# Design review: a minibinder against a Bacillaceae PRD domain-containing protein

Target, a PRD domain-containing protein or one domain of it: MDYGYLLNQYRSIWNNRLLESDESSEEIIKEAVKRELLDENSHPRVRKSVHEKFYLAVKRIVESQLNEEDKFALITLHIQIMKDLKQN

Starting binder, 92 residues: NNLTPKEKKELRERLSQFLFKAALDFMMRVIKMYRAGKLTIKKVKKLEKKYVELIKKVAKENPVLDKASVQISLDFVRFEAEESVELIRAEQ

The site was a helical surface where target F54, Y55, V58, V62, F72, I75 and I79 formed a largely nonpolar patch. Target E68, E69 and K71 bordered one end, and H51, E52 and K86 the other. The binder covered it with helices 1 and 3.

All structures and outcomes were computed, with the effect of each change inferred from structure prediction rather than measured. Each trial modified the current lead, the best design up to that point, and was compared with it.

## The charged borders

Trial 1 made E83Q and E86T in helix 3, where both glutamates had formed salt bridges with target K86. The predicted effect was negative, and the binder could no longer be placed reliably. Charge pairing may have helped anchor this end, though the two changes were not separated.

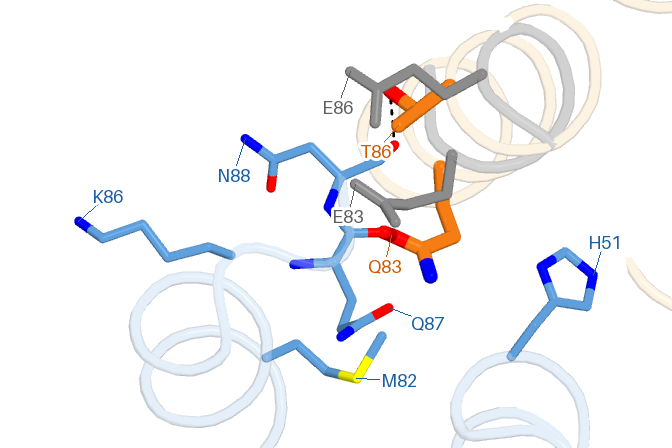
E83Q and E86T near target H51, M82 and K86, with old side chains gray, new ones orange and target residues blue. These views use one predicted model apiece and draw its polar contacts as dashes; only those that persist from model to model count as bonds in the text.

Trial 2 introduced S69H at a helix 3 serine that touched target F72. It outperformed the start in silico and became the current lead. The histidine kept that contact, reached target E68 and hydrogen-bonded to target E69. A larger polar ring probably suited this meeting of aromatic and acidic surfaces.

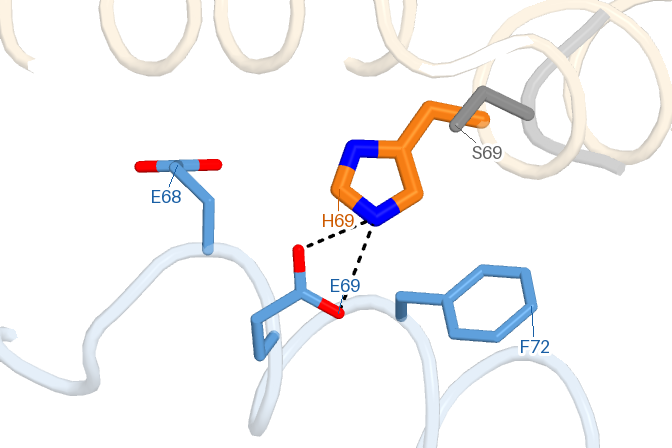
S69H beside target E68, E69 and F72.

## The nonpolar center and its rim

Trial 3 combined L24M and F76K. Binder L24 had contacted target Y55, V58, K59 and V62, and binder F76 had covered target F54, V58 and I79. The pair underperformed in silico. The pose shifted, bringing the methionine against target V62, K71 and I75, while the lysine left target F54 and V58 and hydrogen-bonded to target T76. The cost of burying a charge may have contributed.

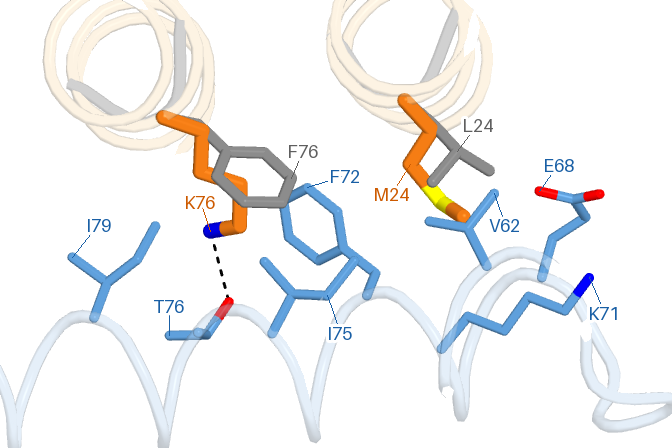
L24M and F76K near target V62, I75 and T76, with the old binder laid onto the new pose.

In trial 4, S16L replaced a helix 1 serine lying against target E68. The predicted effect was negative. Leucine only grazed target E68 and E69, and binder Q17 lost its hydrogen bonds to target K71 and the V62 backbone. It apparently disturbed its neighbor while adding little itself.

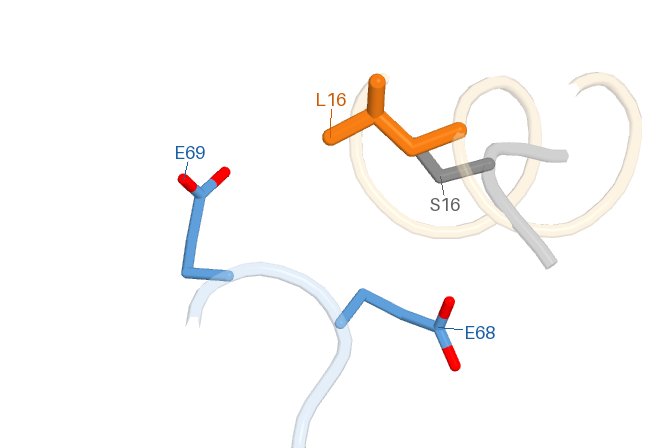
S16L beside target E68 and E69.

Trial 5 made F76L, at the ring facing target F54, V58 and I79. It outperformed the current lead in silico by a wide margin and was kept. Leucine preserved those contacts and added target I75, while binder M27 reached target V58 and binder I72 reached target I75. The smaller nonpolar residue probably let both helices settle more closely.

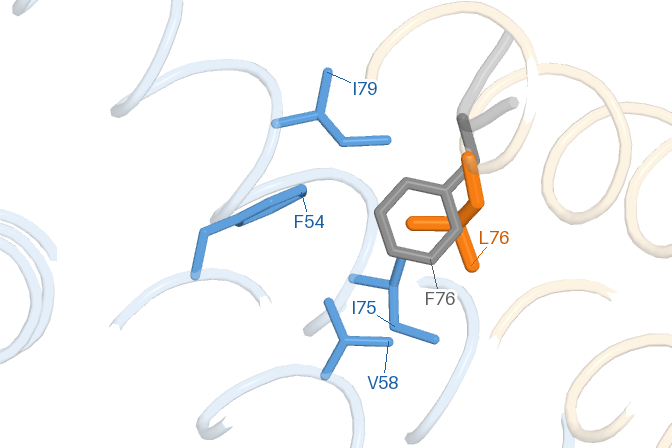
F76L among target F54, V58, I75 and I79.

## Helix 1 across target Y55 and V62

Trial 6 paired F20Y with M27V. The phenylalanine had touched target V62, E68, K71 and I75, and the methionine target F54, Y55 and V58. The predicted effect was strongly negative. Tyrosine retained only target V62 and I75, and valine only target Y55. Valine's short reach and poorer fit to a helix were plausible causes, but tyrosine could have shared the blame.

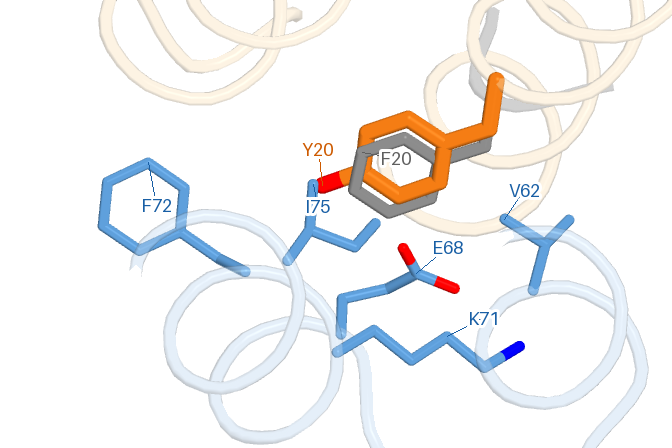
F20Y near target V62, E68, K71 and I75.

Trial 7 made F20D at the same phenylalanine, plus I72L at a helix 3 residue contacting target F72, I75, T76 and I79. The predicted effect was neutral. Aspartate touched target V62 but sat near the like-charged target E68, leucine kept target F72 and I75, and binder Q17 lost its hydrogen bonds. The contacts did not explain this tolerance.

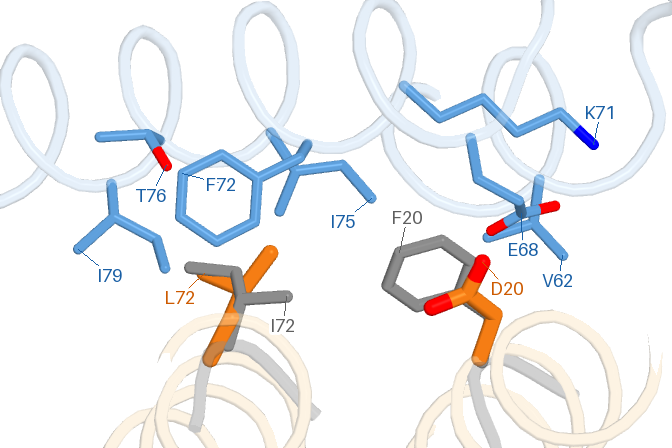
I72L and F20D near target V62, E68, F72 and I75.

Trial 8 combined F20W and L24H, whose original residues both met target V62. The variant greatly underperformed in silico. Tryptophan traded target E68 for F72, histidine lost target V58 and V62, and binder Q17's hydrogen bonds disappeared. Extra bulk at position 20, polarity at position 24, or both may have spoiled the fit.

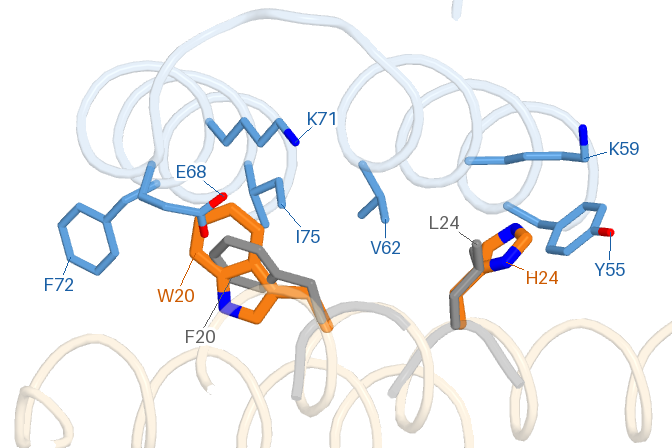
F20W and L24H near target Y55, K59, V62 and F72.

## The flanks around target H51 and E68

Trial 9 introduced M28R, at a residue resting on target Y55, and S84Y, at one that scarcely reached target H51. The predicted effect was positive, and both were carried forward. Arginine stayed on target Y55, tyrosine met target H51, and binder E83 replaced E80 as that histidine's hydrogen-bond partner. Fuller coverage of this flank may have helped, though neither change was isolated.

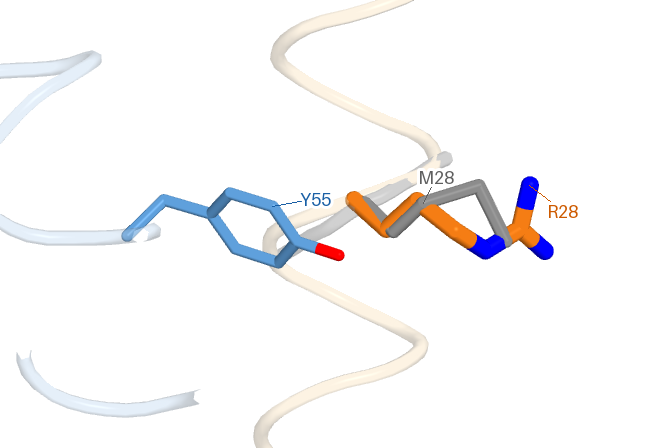
M28R beside target Y55.

Trial 10 made S16Y, next to target E68, and F20N, where the ring had touched target V62, K71 and I75. The variant ran level with the current lead in silico. Both new residues reached target F72 and asparagine hydrogen-bonded to target E68, perhaps offsetting the loss of nonpolar packing and of binder Q17's hydrogen bonds.

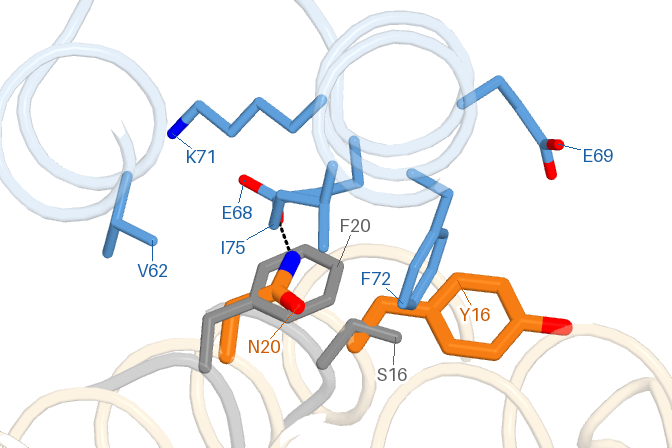
F20N and S16Y near target V62, E68 and F72.

In trial 11, E13H and L87S changed residues touching target E68 and H51, respectively. The pair underperformed in silico. The new histidine hydrogen-bonded to target E68, but serine hardly reached target H51, which also lost its hydrogen bond with binder E83. Losses on that flank may have outweighed the gain.

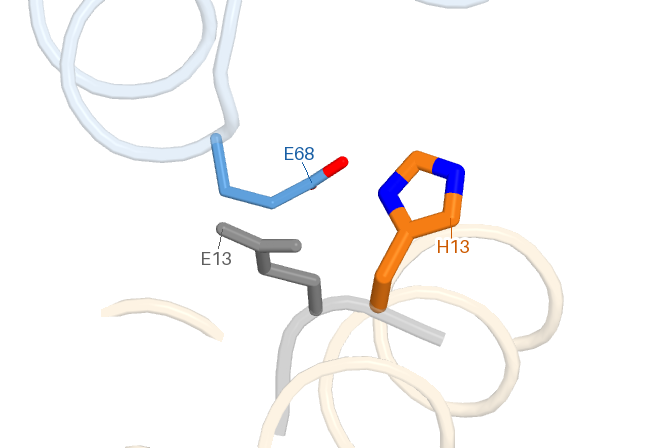
E13H beside target E68.

Trial 12 made F79I, where the helix 3 ring had met target F54, M82 and K83. The predicted effect was negligible. Isoleucine contacted target I79 instead and binder E83 picked up target M82, suggesting that this edge allowed alternative packing.

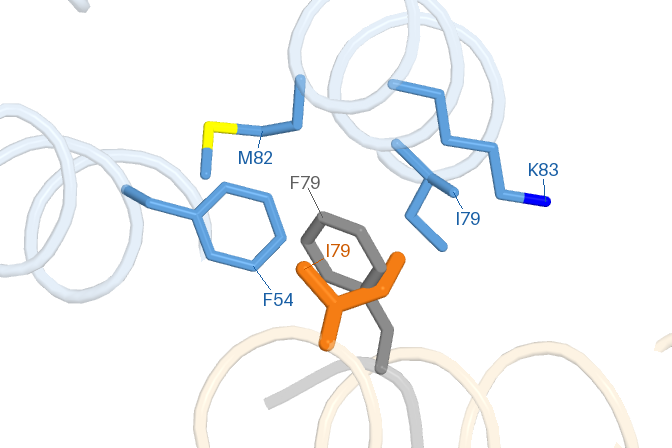
F79I among target F54, I79, M82 and K83.

Trial 13 combined F20Q, facing target V62, K71 and I75, with R28E, facing target Y55. It roughly matched the current lead in silico. Glutamine exchanged target I75 for F72 and hydrogen-bonded to target E68, while glutamate hydrogen-bonded to target Y55. A positive charge at position 28 therefore seemed dispensable.

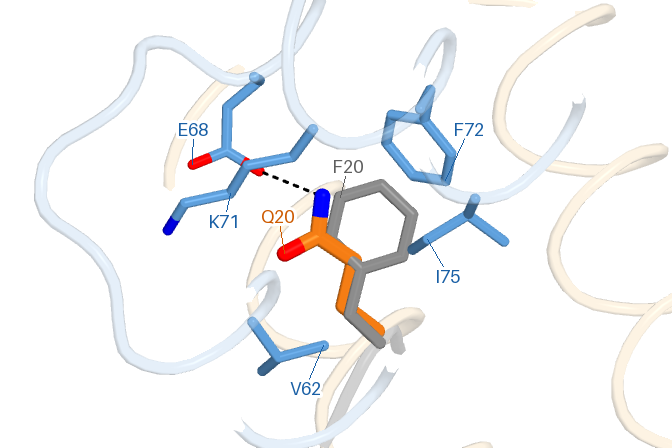
F20Q near target V62, E68, K71 and F72.

## The surface around target K71 and F72

Trial 14 introduced S16V at the serine beside target E68. The predicted effect was neutral. Valine added target F72, but binder A68 lost that ring and binder E13 lost target E68, so the contacts may simply have been redistributed.

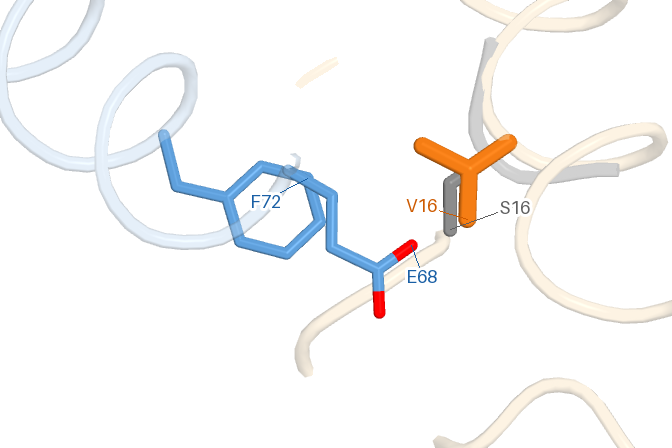
S16V beside target E68 and F72.

Trial 15 made Q17E at the glutamine that hydrogen-bonded to target K71 and the V62 backbone. It underperformed in silico. Glutamate kept neither bond and only brushed target V62, and binder L87 lost target H51. A likely reason was that a carboxylate, unlike an amide, cannot donate a hydrogen bond to a backbone carbonyl.

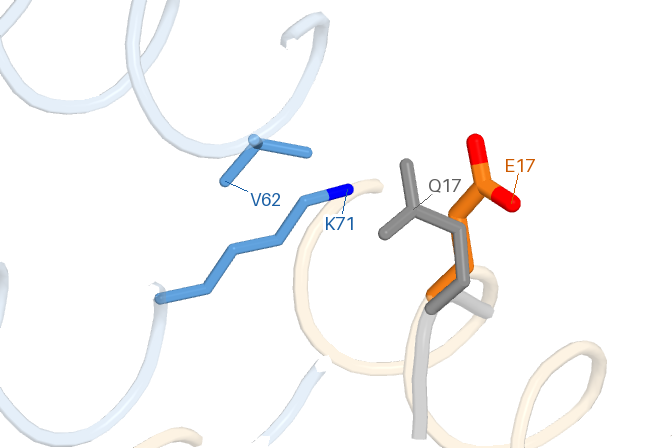
Q17E beside target V62 and K71.

Trial 16 paired R12H, at a residue without a consistent target partner, with A68M, at one touching target F72. Performance in silico was essentially unchanged. Histidine hydrogen-bonded to target E68 and methionine stayed on target F72, but binder H69 lost its bond to target E69, possibly an even trade.

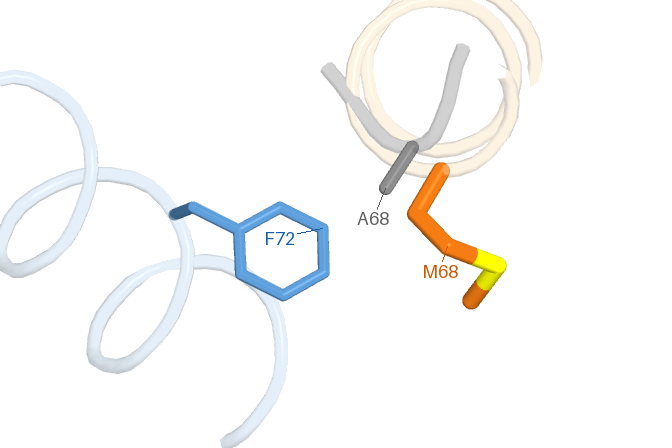
A68M beside target F72.

In trial 17, S16N replaced the serine against target E68. The predicted effect was neutral. Asparagine hydrogen-bonded to that glutamate and touched target F72, but binder M27 lost target V58 and binder A68 lost target F72, which may have canceled any benefit.

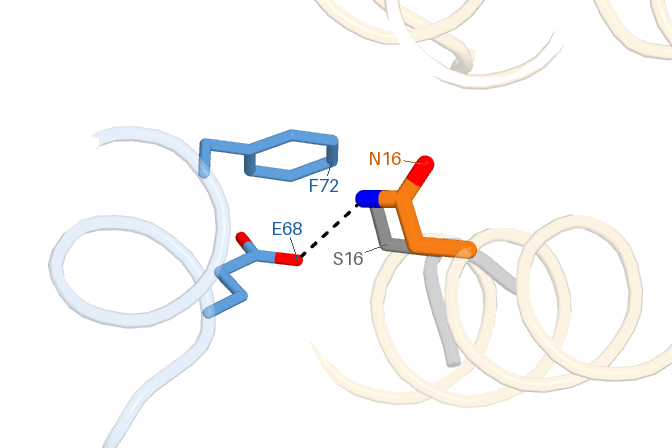
S16N beside target E68 and F72.

Trial 18 combined F20L and I72T. The phenylalanine had contacted target V62, K71 and I75, and the isoleucine target F72, I75, T76 and I79. The pair outperformed the current lead in silico and was adopted. Leucine kept the ring's partners and added target F72, which became threonine's only partner, while binder Y84 lost target H51. Smaller residues may have fitted better around target F72, but the credit could not be divided.

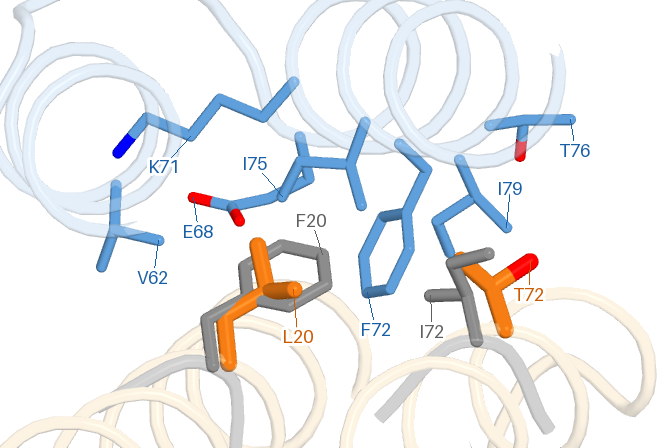
F20L and I72T among target V62, K71, F72 and I75.

Trial 19 applied S16N to this lead, whose serine touched both target E68 and F72. The predicted effect was negligible. Asparagine kept the same partners, and contact with target I75 passed from binder L20 to T72, apparently adding nothing overall.

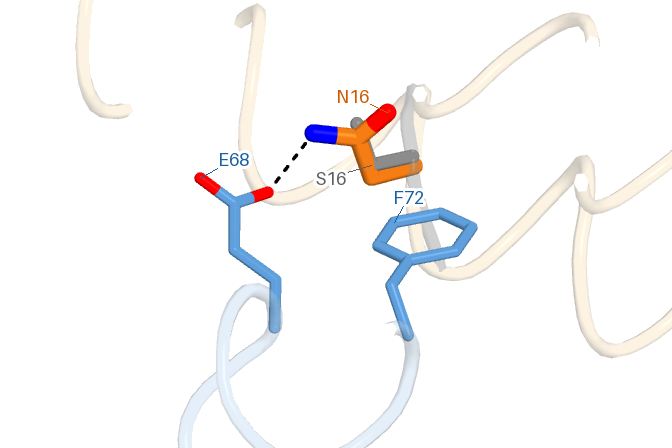
S16N with target E68 and F72.

## The whole interface

The best design came from trial 18. It carried F20L, M28R, S69H, I72T, F76L and S84Y, and far outperformed the start in silico.

Final binder: NNLTPKEKKELRERLSQFLLKAALDFMRRVIKMYRAGKLTIKKVKKLEKKYVELIKKVAKENPVLDKAHVQTSLDLVRFEAEEYVELIRAEQ

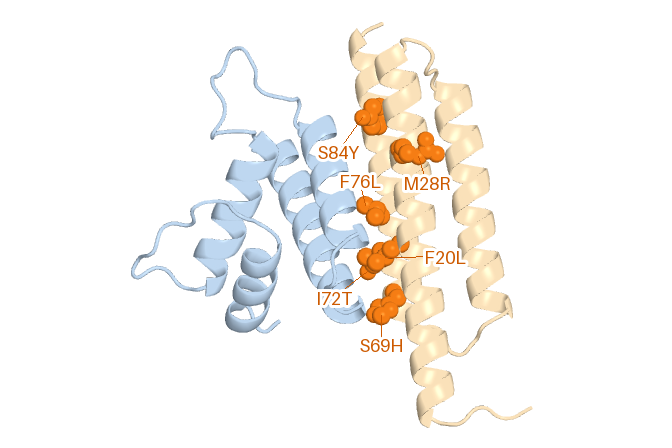
The final complex, with the target pale blue, the binder pale orange and side chains that differ from the start as orange spheres.

The predictions favored a nonpolar center of medium-sized side chains: binder L20, L24, M27 and L76 against target F54, Y55, V58, V62 and I75. The clearest single changes were leucine at 76 and, on the acidic border, histidine at 69. Position 20 also accepted smaller polar residues in paired changes, whereas pairs containing tyrosine or tryptophan there fared much worse. Variants that shortened binder M27, or put histidine at 24 or lysine at 76, were also disfavored, though each carried another change.

Around that center, the predictions favored an amide over an acid at binder position 17, acidic residues at 83 and 86 opposite target K86, and side chains at 84 and 87 large enough to reach target H51. Binder positions 28, 72 and 79 accepted alternatives. So did position 16, apart from leucine, but nothing tried there improved predicted binding over serine.